Designing a minibinder against translation initiation factor 2

The surface we set out to cover was a long, largely hydrophobic stretch of helices, rich in leucine and alanine and dotted with polar and charged side chains. It belonged to translation initiation factor 2 from an unclassified Sporosarcina, in a sequence that may represent just one domain.

This was the target: MNNEDNKQEEKKMESAEIYAAKLSFIGSALSTLGDGLQTLAAAIALQELIHAENDSQTSDQASQLEQMQIQLDYLTKKIKNMERTNYGQF

And this was the starting binder, 93 residues with two helices: SSSSSASSSADRPLEGLARGTKAIIATIKSLIKTTKAVVKRKKKELAEAEESGDSEANIKFTKVLITTAEVLIKGRKILLPMAEDLLEEIEAA

Predicted complex (target, then binder):
Amino acid sequence: MNNEDNKQEEKKMESAEIYAAKLSFIGSALSTLGDGLQTLAAAIALQELIHAENDSQTSDQASQLEQMQIQLDYLTKKIKNMERTNYGQF
Amino acid sequence: SSSSSASSSADRPLEGLARGTKAIIATIKSLIKTTKAVVKRKKKELAEAEESGDSEANIKFTKVLITTAEVLIKGRKILLPMAEDLLEEIEAA
């Protein structure tokens, strides 16, 4: 029984590799959501600038809206992948 | 309350992973809280804009801002239990 200490240490190192991989996956997904947050912050800042200058440039606002919708679609797809990974794989 | 005081060489990687996972959990919780505050503020702004008859373009823009923030919150709410479960696994090891 006491010779199990060396085998348990080896299992902990193998488990640590698995845990590091799981943490890396979570970190990568969080980084992707962070990119979405940066886009959101930039869009809010633009909205404040447009209101402050009373600038009604429709094409500028429409272009930014299009970019936000593209980012939203991307984020939605990533979340569906995260749900699929969490549901059956993790 | 599952921190080990063992002196084995394998415990250093696990201790580092637990600390990193705890930091990730705290970060996720903080981001959910702050992004919920953004949603609350933008929903109030949207209601005021709709009542005052603001431009259709600005109302639509604000709605997309709110939806984007809500999607970010949803993603973090999926990640949070994954990170919490991982921490439990590490601490039980």

Every structure and outcome here was computed, with each verdict drawn from a prediction of the interface and none from an experiment. Each mutant was compared with the parent sequence, meaning the best design up to that point.

We began with S9P, K60R and E89D, which together ranked level with the parent sequence. The binder's proline gave up hydrogen bonds to target E9, its arginine only grazed target L65, and its shorter aspartate stayed against target Y19 but lost the salt bridge to K22. Those contacts seemed dispensable, although the swaps could have offset one another.

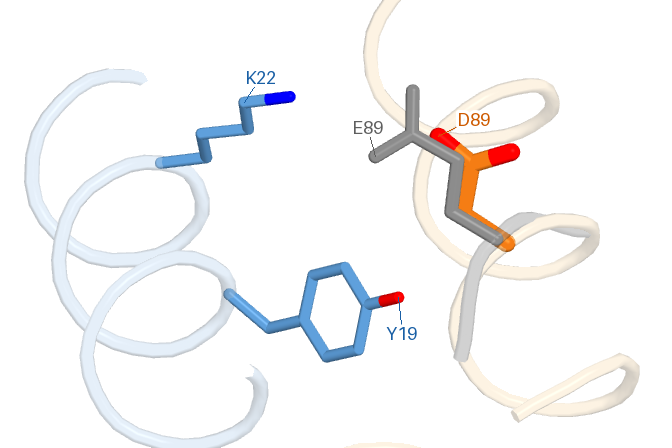
Binder swap E89D beside target Y19 and K22, with the old side chain in gray, the new one in orange and target residues in blue. Here and below, any dashes link polar atoms that lie close in one sampled model; only those that persist from model to model count as bonds in the text.

The next mutant combined L14I, F61W and L86W, and was predicted to impair binding severely. In the parent sequence, binder L14 lay against target K12, A16 and Y19, binder F61 nestled among target A43, Q47, Q61, Q64, L65 and M68, and binder L86 met target Y19, K22 and L23. The mutant could not be placed reliably on the target, so no single swap could be blamed.

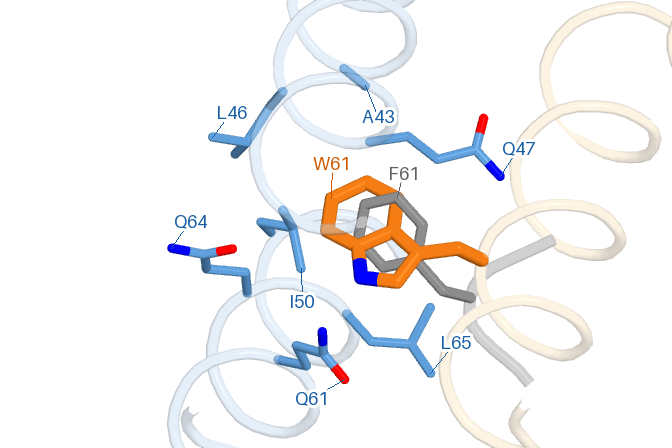
Binder swap F61W among target A43, L46, Q47, I50, Q61, Q64 and L65.

L86F on its own ranked far worse. Again there was no trustworthy model of the complex to inspect. The leucine, on the binder's second helix, had fitted against target Y19, K22 and L23. Since phenylalanine is also hydrophobic, the likely problem was shape: a rigid ring may have needed more room than this site offered.

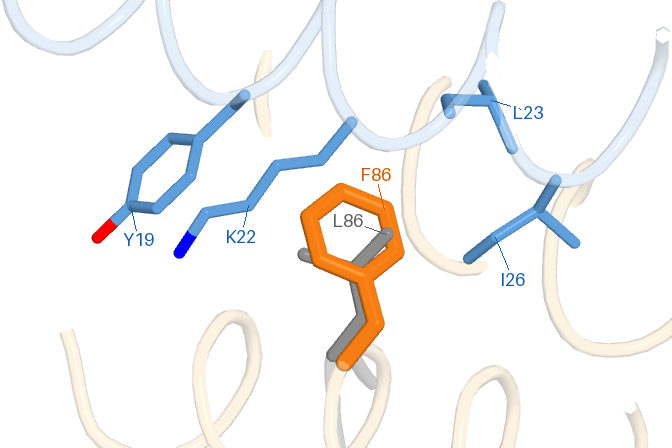
Binder swap L86F with target Y19, K22, L23 and I26.

On the binder's first helix, I28W was strongly disfavored by the calculation. The isoleucine had rested on target L30, whereas the tryptophan mutant had no dependable bound arrangement. Its bulk may have crowded the target or the binder's own helices, but that remained an inference.

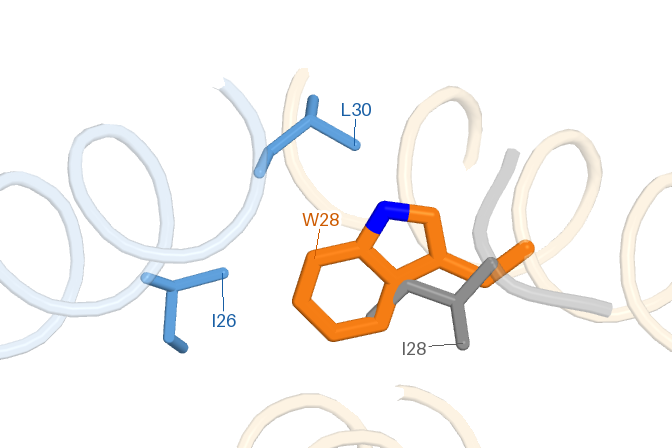
Binder swap I28W near target I26 and L30.

R76Y, on the second helix, was predicted to improve binding. The arginine had only brushed target L33 and L37, while the tyrosine settled against target L30 and L33. An aromatic face probably suited this patch of leucines better than a flexible, charged side chain did. This mutant became the parent sequence.

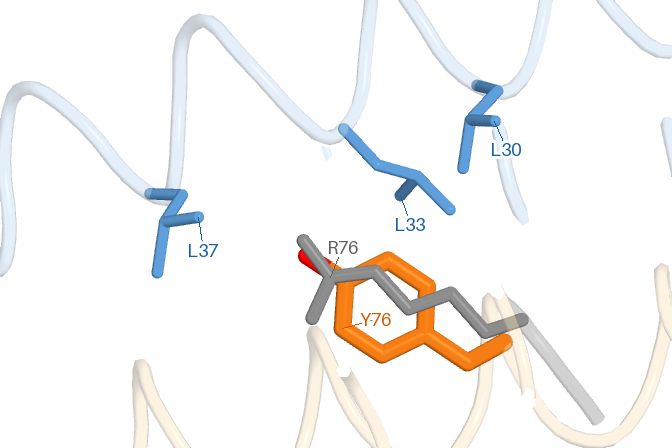
Binder swap R76Y with target L30, L33 and L37.

Then came K60R, L72I and A93Q, with no appreciable change in rank. Binder R60 still leaned on target L65, binder I72 kept target G36, L37 and L75 but let go of L33, and binder Q93 added a hydrogen bond to target Y19. Elsewhere, binder A69 and Y76 picked up target L40 and L37, respectively. The new contacts brought no net advantage, and the swaps were left behind.

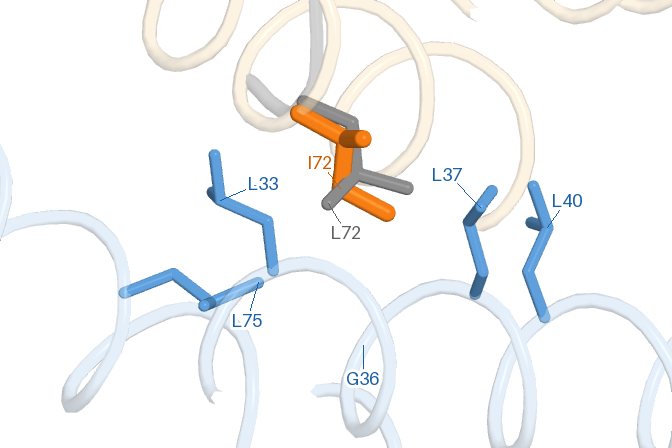
Binder swap L72I among target L33, G36, L37, L40 and L75.

A10I was expected neither to help nor to hurt. At the start of the binder's first helix, alanine and isoleucine both touched target K12 and M13. The larger side chain found no new partner, which may explain why its extra hydrophobic surface earned nothing.

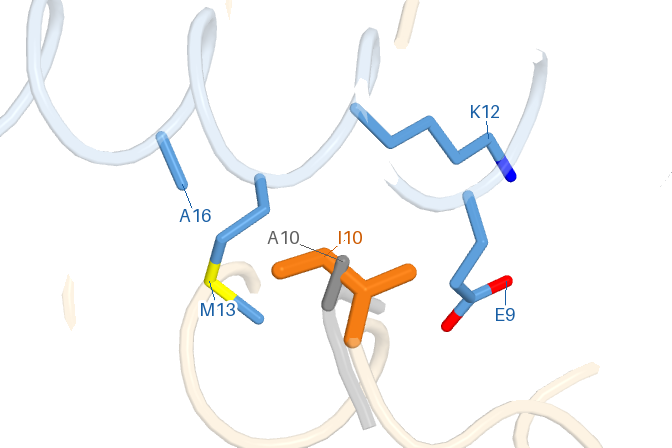
Binder swap A10I beside target E9, K12, M13 and A16.

The calculation disfavored L65Y. Like the leucine before it, the binder's tyrosine contacted target L40, A43, I44 and M68, but binder K42 slipped off target I44. A larger ring with a polar hydroxyl may have fitted this hydrophobic site less comfortably and disturbed its surroundings. Keeping the same neighbors did not guarantee an equally good fit.

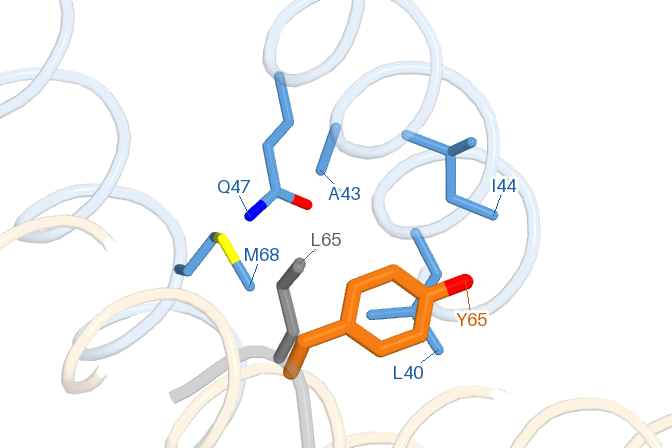
Binder swap L65Y with target L40, A43, I44, Q47 and M68.

L72H ranked worse than the parent sequence. The binder's leucine had covered target L33, G36, L37 and L75. Histidine lost target L75, though it kept the others and formed hydrogen bonds to the backbone of target L33 and L37. Backbone groups in a helix are usually already paired, so those bonds probably did little to repay the cost of putting a polar ring among leucines.

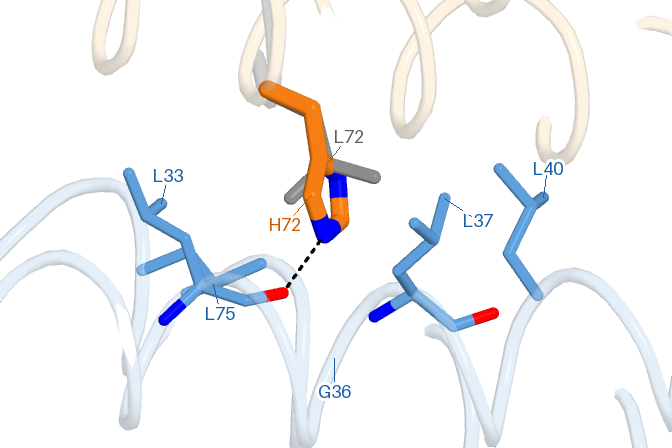
Binder swap L72H among target L33, G36, L37, L40 and L75.

K42I, N58E and L65F together were expected to hurt a great deal. Binder K42 had touched target I44 and hydrogen-bonded to Q47, and isoleucine held no lasting contact. Binder E58 traded the asparagine's hydrogen bonds with target Q47 and Q61 for one with H51. Binder F65 retained the leucine's neighbors, while binder A10 left target K12. The lost polar contacts and the ring at position 65 were both plausible causes, and this mutant could not separate them.

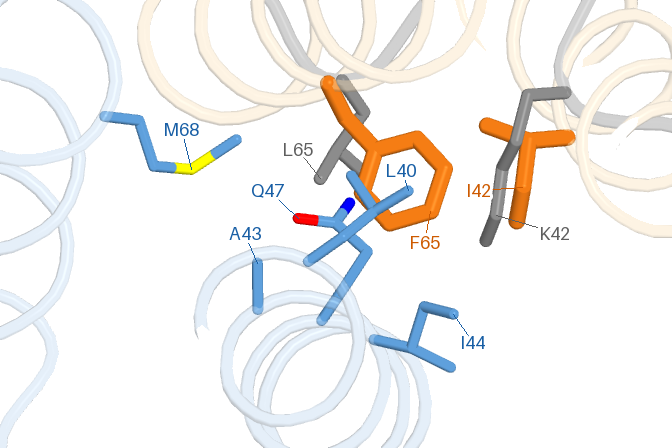
Binder swaps L65F and K42I with target L40, A43, I44, Q47 and M68.

Near the end of the second helix, E89I left the ranking essentially unchanged. Isoleucine gave up the salt bridge to target K22, stayed on Y19 and reached F90. Binder D85 also met target F90, while binder A10 and A93 lost target K12 and Y19, respectively. As with the earlier aspartate, the salt bridge appeared optional.

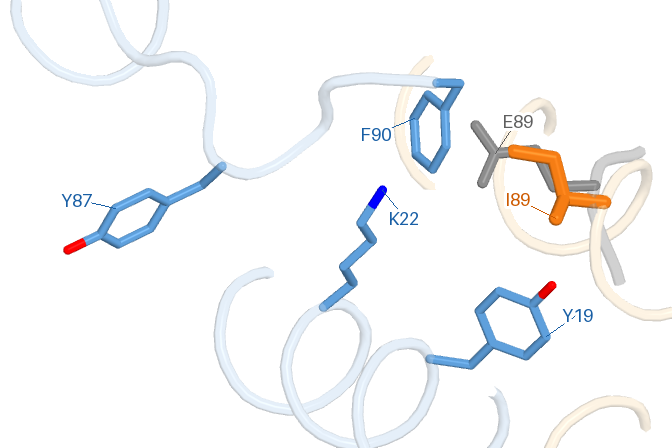
Binder swap E89I near target Y19, K22, Y87 and F90.

The combination of A10M, L17H and L79K ranked far worse. Binder M10 had no stable partner, binder H17 kept target A20 but lost A16, and binder K79 kept target A29 but lost L30 and M82. Farther away, binder N58 and F61 parted from target Q61, and binder L65 from target M68, although binder V64 gained target Q69 and binder L72 gained target L40. A charge in the hydrophobic site at position 79 was a reasonable suspect, but it was never tested alone.

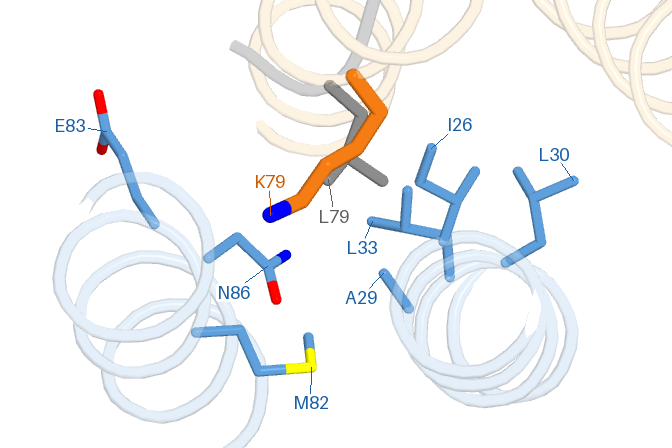
Binder swap L79K among target I26, A29, L30, L33, M82, E83 and N86.

With A83K, the calculation predicted a large impairment of binding. The alanine had scarcely reached target I26. Lysine pressed against it, and binder A69 gained target L40, but the first helix paid a price: binder L17 lost target A16, and binder I24 and I28 lost target L30. I read this as a long, charged side chain wedged into a space that probably suited only a small one.

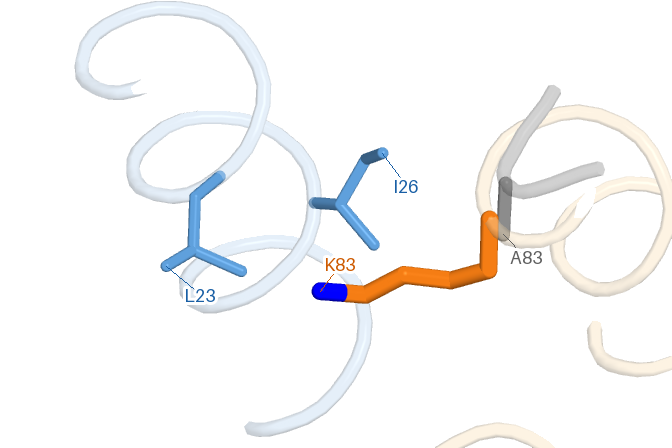
Binder swap A83K beside target L23 and I26.

V38D was neither favored nor disfavored. Valine and aspartate alike made only glancing contact with target I44. This first-helix position apparently lay far enough toward the edge of the interface to accept a charge.

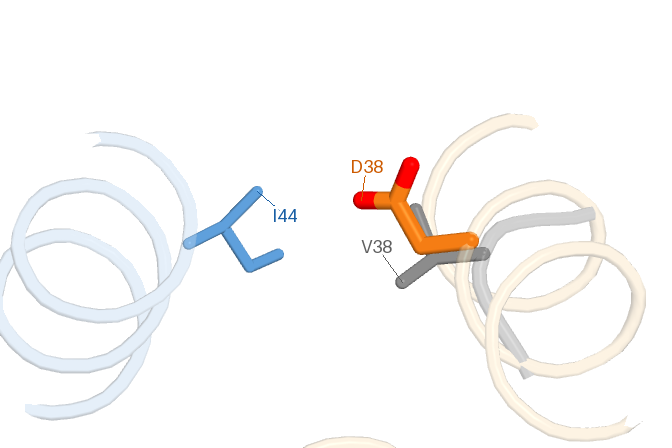
Binder swap V38D near target I44.

For L14W, the rank stayed about where it was. Tryptophan lay against target A16 and Y19, as leucine had. Binder I24 gained target L23, while binder A10 and L17 lost target K12 and A16, respectively. There seemed to be room for a large ring here, but no reward for it.

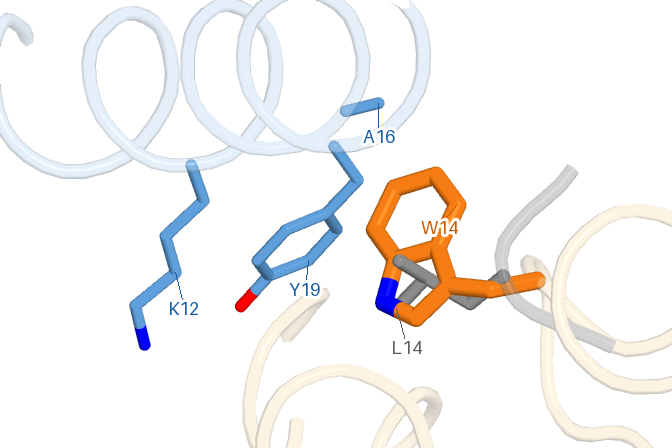
Binder swap L14W with target K12, A16 and Y19.

E89Q was predicted to leave binding much the same. Glutamine remained on target Y19 and replaced the salt bridge to K22 with a hydrogen bond. Binder T68 gained target L72, and binder A10 lost target K12. Every variant at position 89 had kept the contact with target Y19, and the charge seemed to matter little.

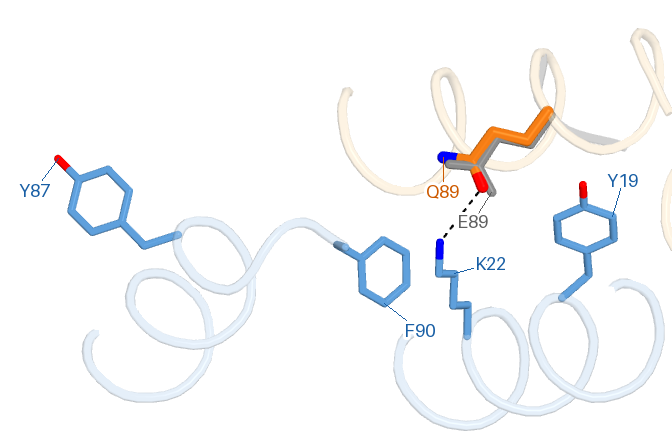
Binder swap E89Q near target Y19, K22, Y87 and F90.

I78S was expected to hurt. The binder's isoleucine had lain across target M82 and E83, whereas serine offered just a hydrogen bond to E83. A helical turn away, binder K74 lost both its contact with target I79 and its salt bridge to E83. The small polar side chain apparently could not replace the packing that had supported this region.

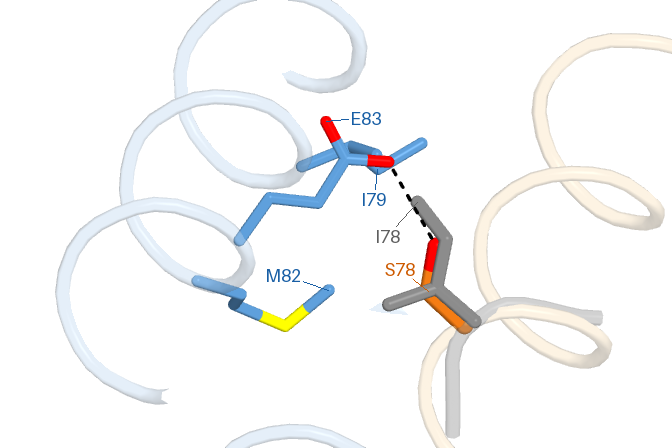
Binder swap I78S beside target I79, M82 and E83.

G20A, I28L and F61Y came as a set, and the calculation favored it. Binder A20, like the glycine, only skimmed target L23, and binder L28 touched target L30 more lightly than isoleucine had. Binder Y61 preserved the phenylalanine's contacts and added a hydrogen bond to the backbone of target A43. That bond was one possible explanation, and alanine's greater tendency to form a helix was another, but no variant isolated either. All three swaps entered the parent sequence.

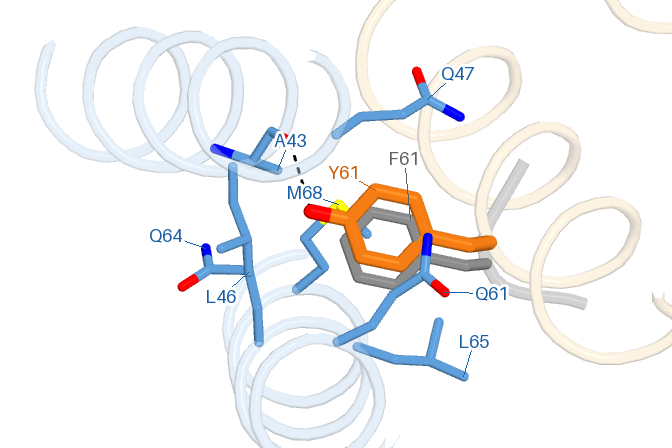
Binder swap F61Y among target A43, L46, Q47, Q61, Q64, L65 and M68.

In the middle of the second helix, T68L ranked better. Threonine had contacted only target L40, while leucine reached target T39, L40, M68 and L72. Binder A69 also gained target L40, although binder N58 lost its hydrogen bond to target Q47, and binder V71 and L72 drew away from target L75. Leucine probably filled a hydrophobic space that the smaller, polar threonine had left partly empty. The swap was kept.

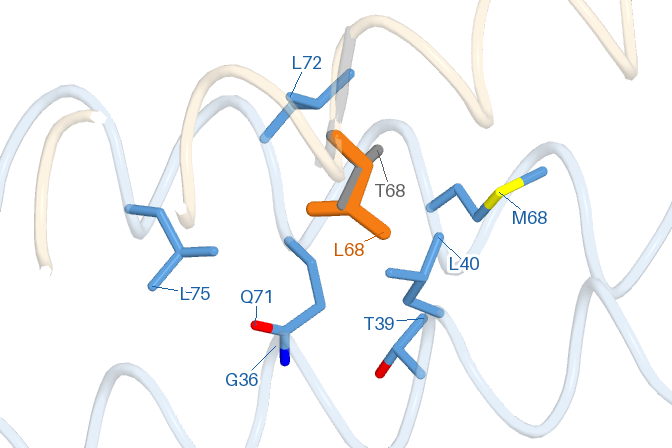
Binder swap T68L with target G36, T39, L40, M68, Q71, L72 and L75.

The best design overall therefore carried G20A, I28L, F61Y, T68L and R76Y. It ranked far better than the starting binder, and its interface was predicted with confidence.

This was its sequence: SSSSSASSSADRPLEGLARATKAIIATLKSLIKTTKAVVKRKKKELAEAEESGDSEANIKYTKVLITLAEVLIKGYKILLPMAEDLLEEIEAA

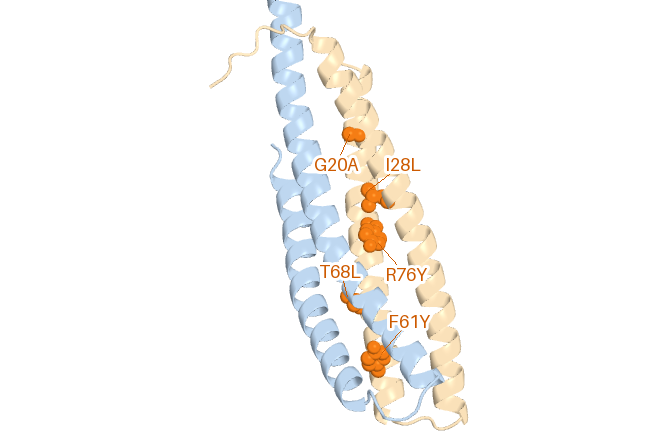
The whole final complex, with the target in pale blue, the binder in pale orange and side chains that differ from the start as orange spheres.

So what did this target want from a binder? The predictions favored a closely fitted hydrophobic stripe along the second helix. Binder Y61 sat between target A43, Q47 and the stretch from Q61 to M68, and binder L65, L68 and L72 gathered around target L40. Binder Y76 covered target L30 and L33, binder I78 and L79 met target M82, and binder L86 lay against target Y19, K22 and L23. The clearest gains came from replacing a lightly engaged polar or charged residue with one that could pack: leucine at 68 and tyrosine at 76. Tyrosine at 61 was favored in company with alanine at 20 and leucine at 28.

Binder positions 10, 14, 38 and 89 accepted the single swaps tried there without benefit. Elsewhere, the predictions favored keeping alanine at 83, leucine at 65 and 86, and aliphatic side chains at 28, 72 and 78. They argued against aromatic rings at 28, 65 and 86, polar replacements at 72 and 78, and lysine at 83, with a less certain warning against lysine at 79.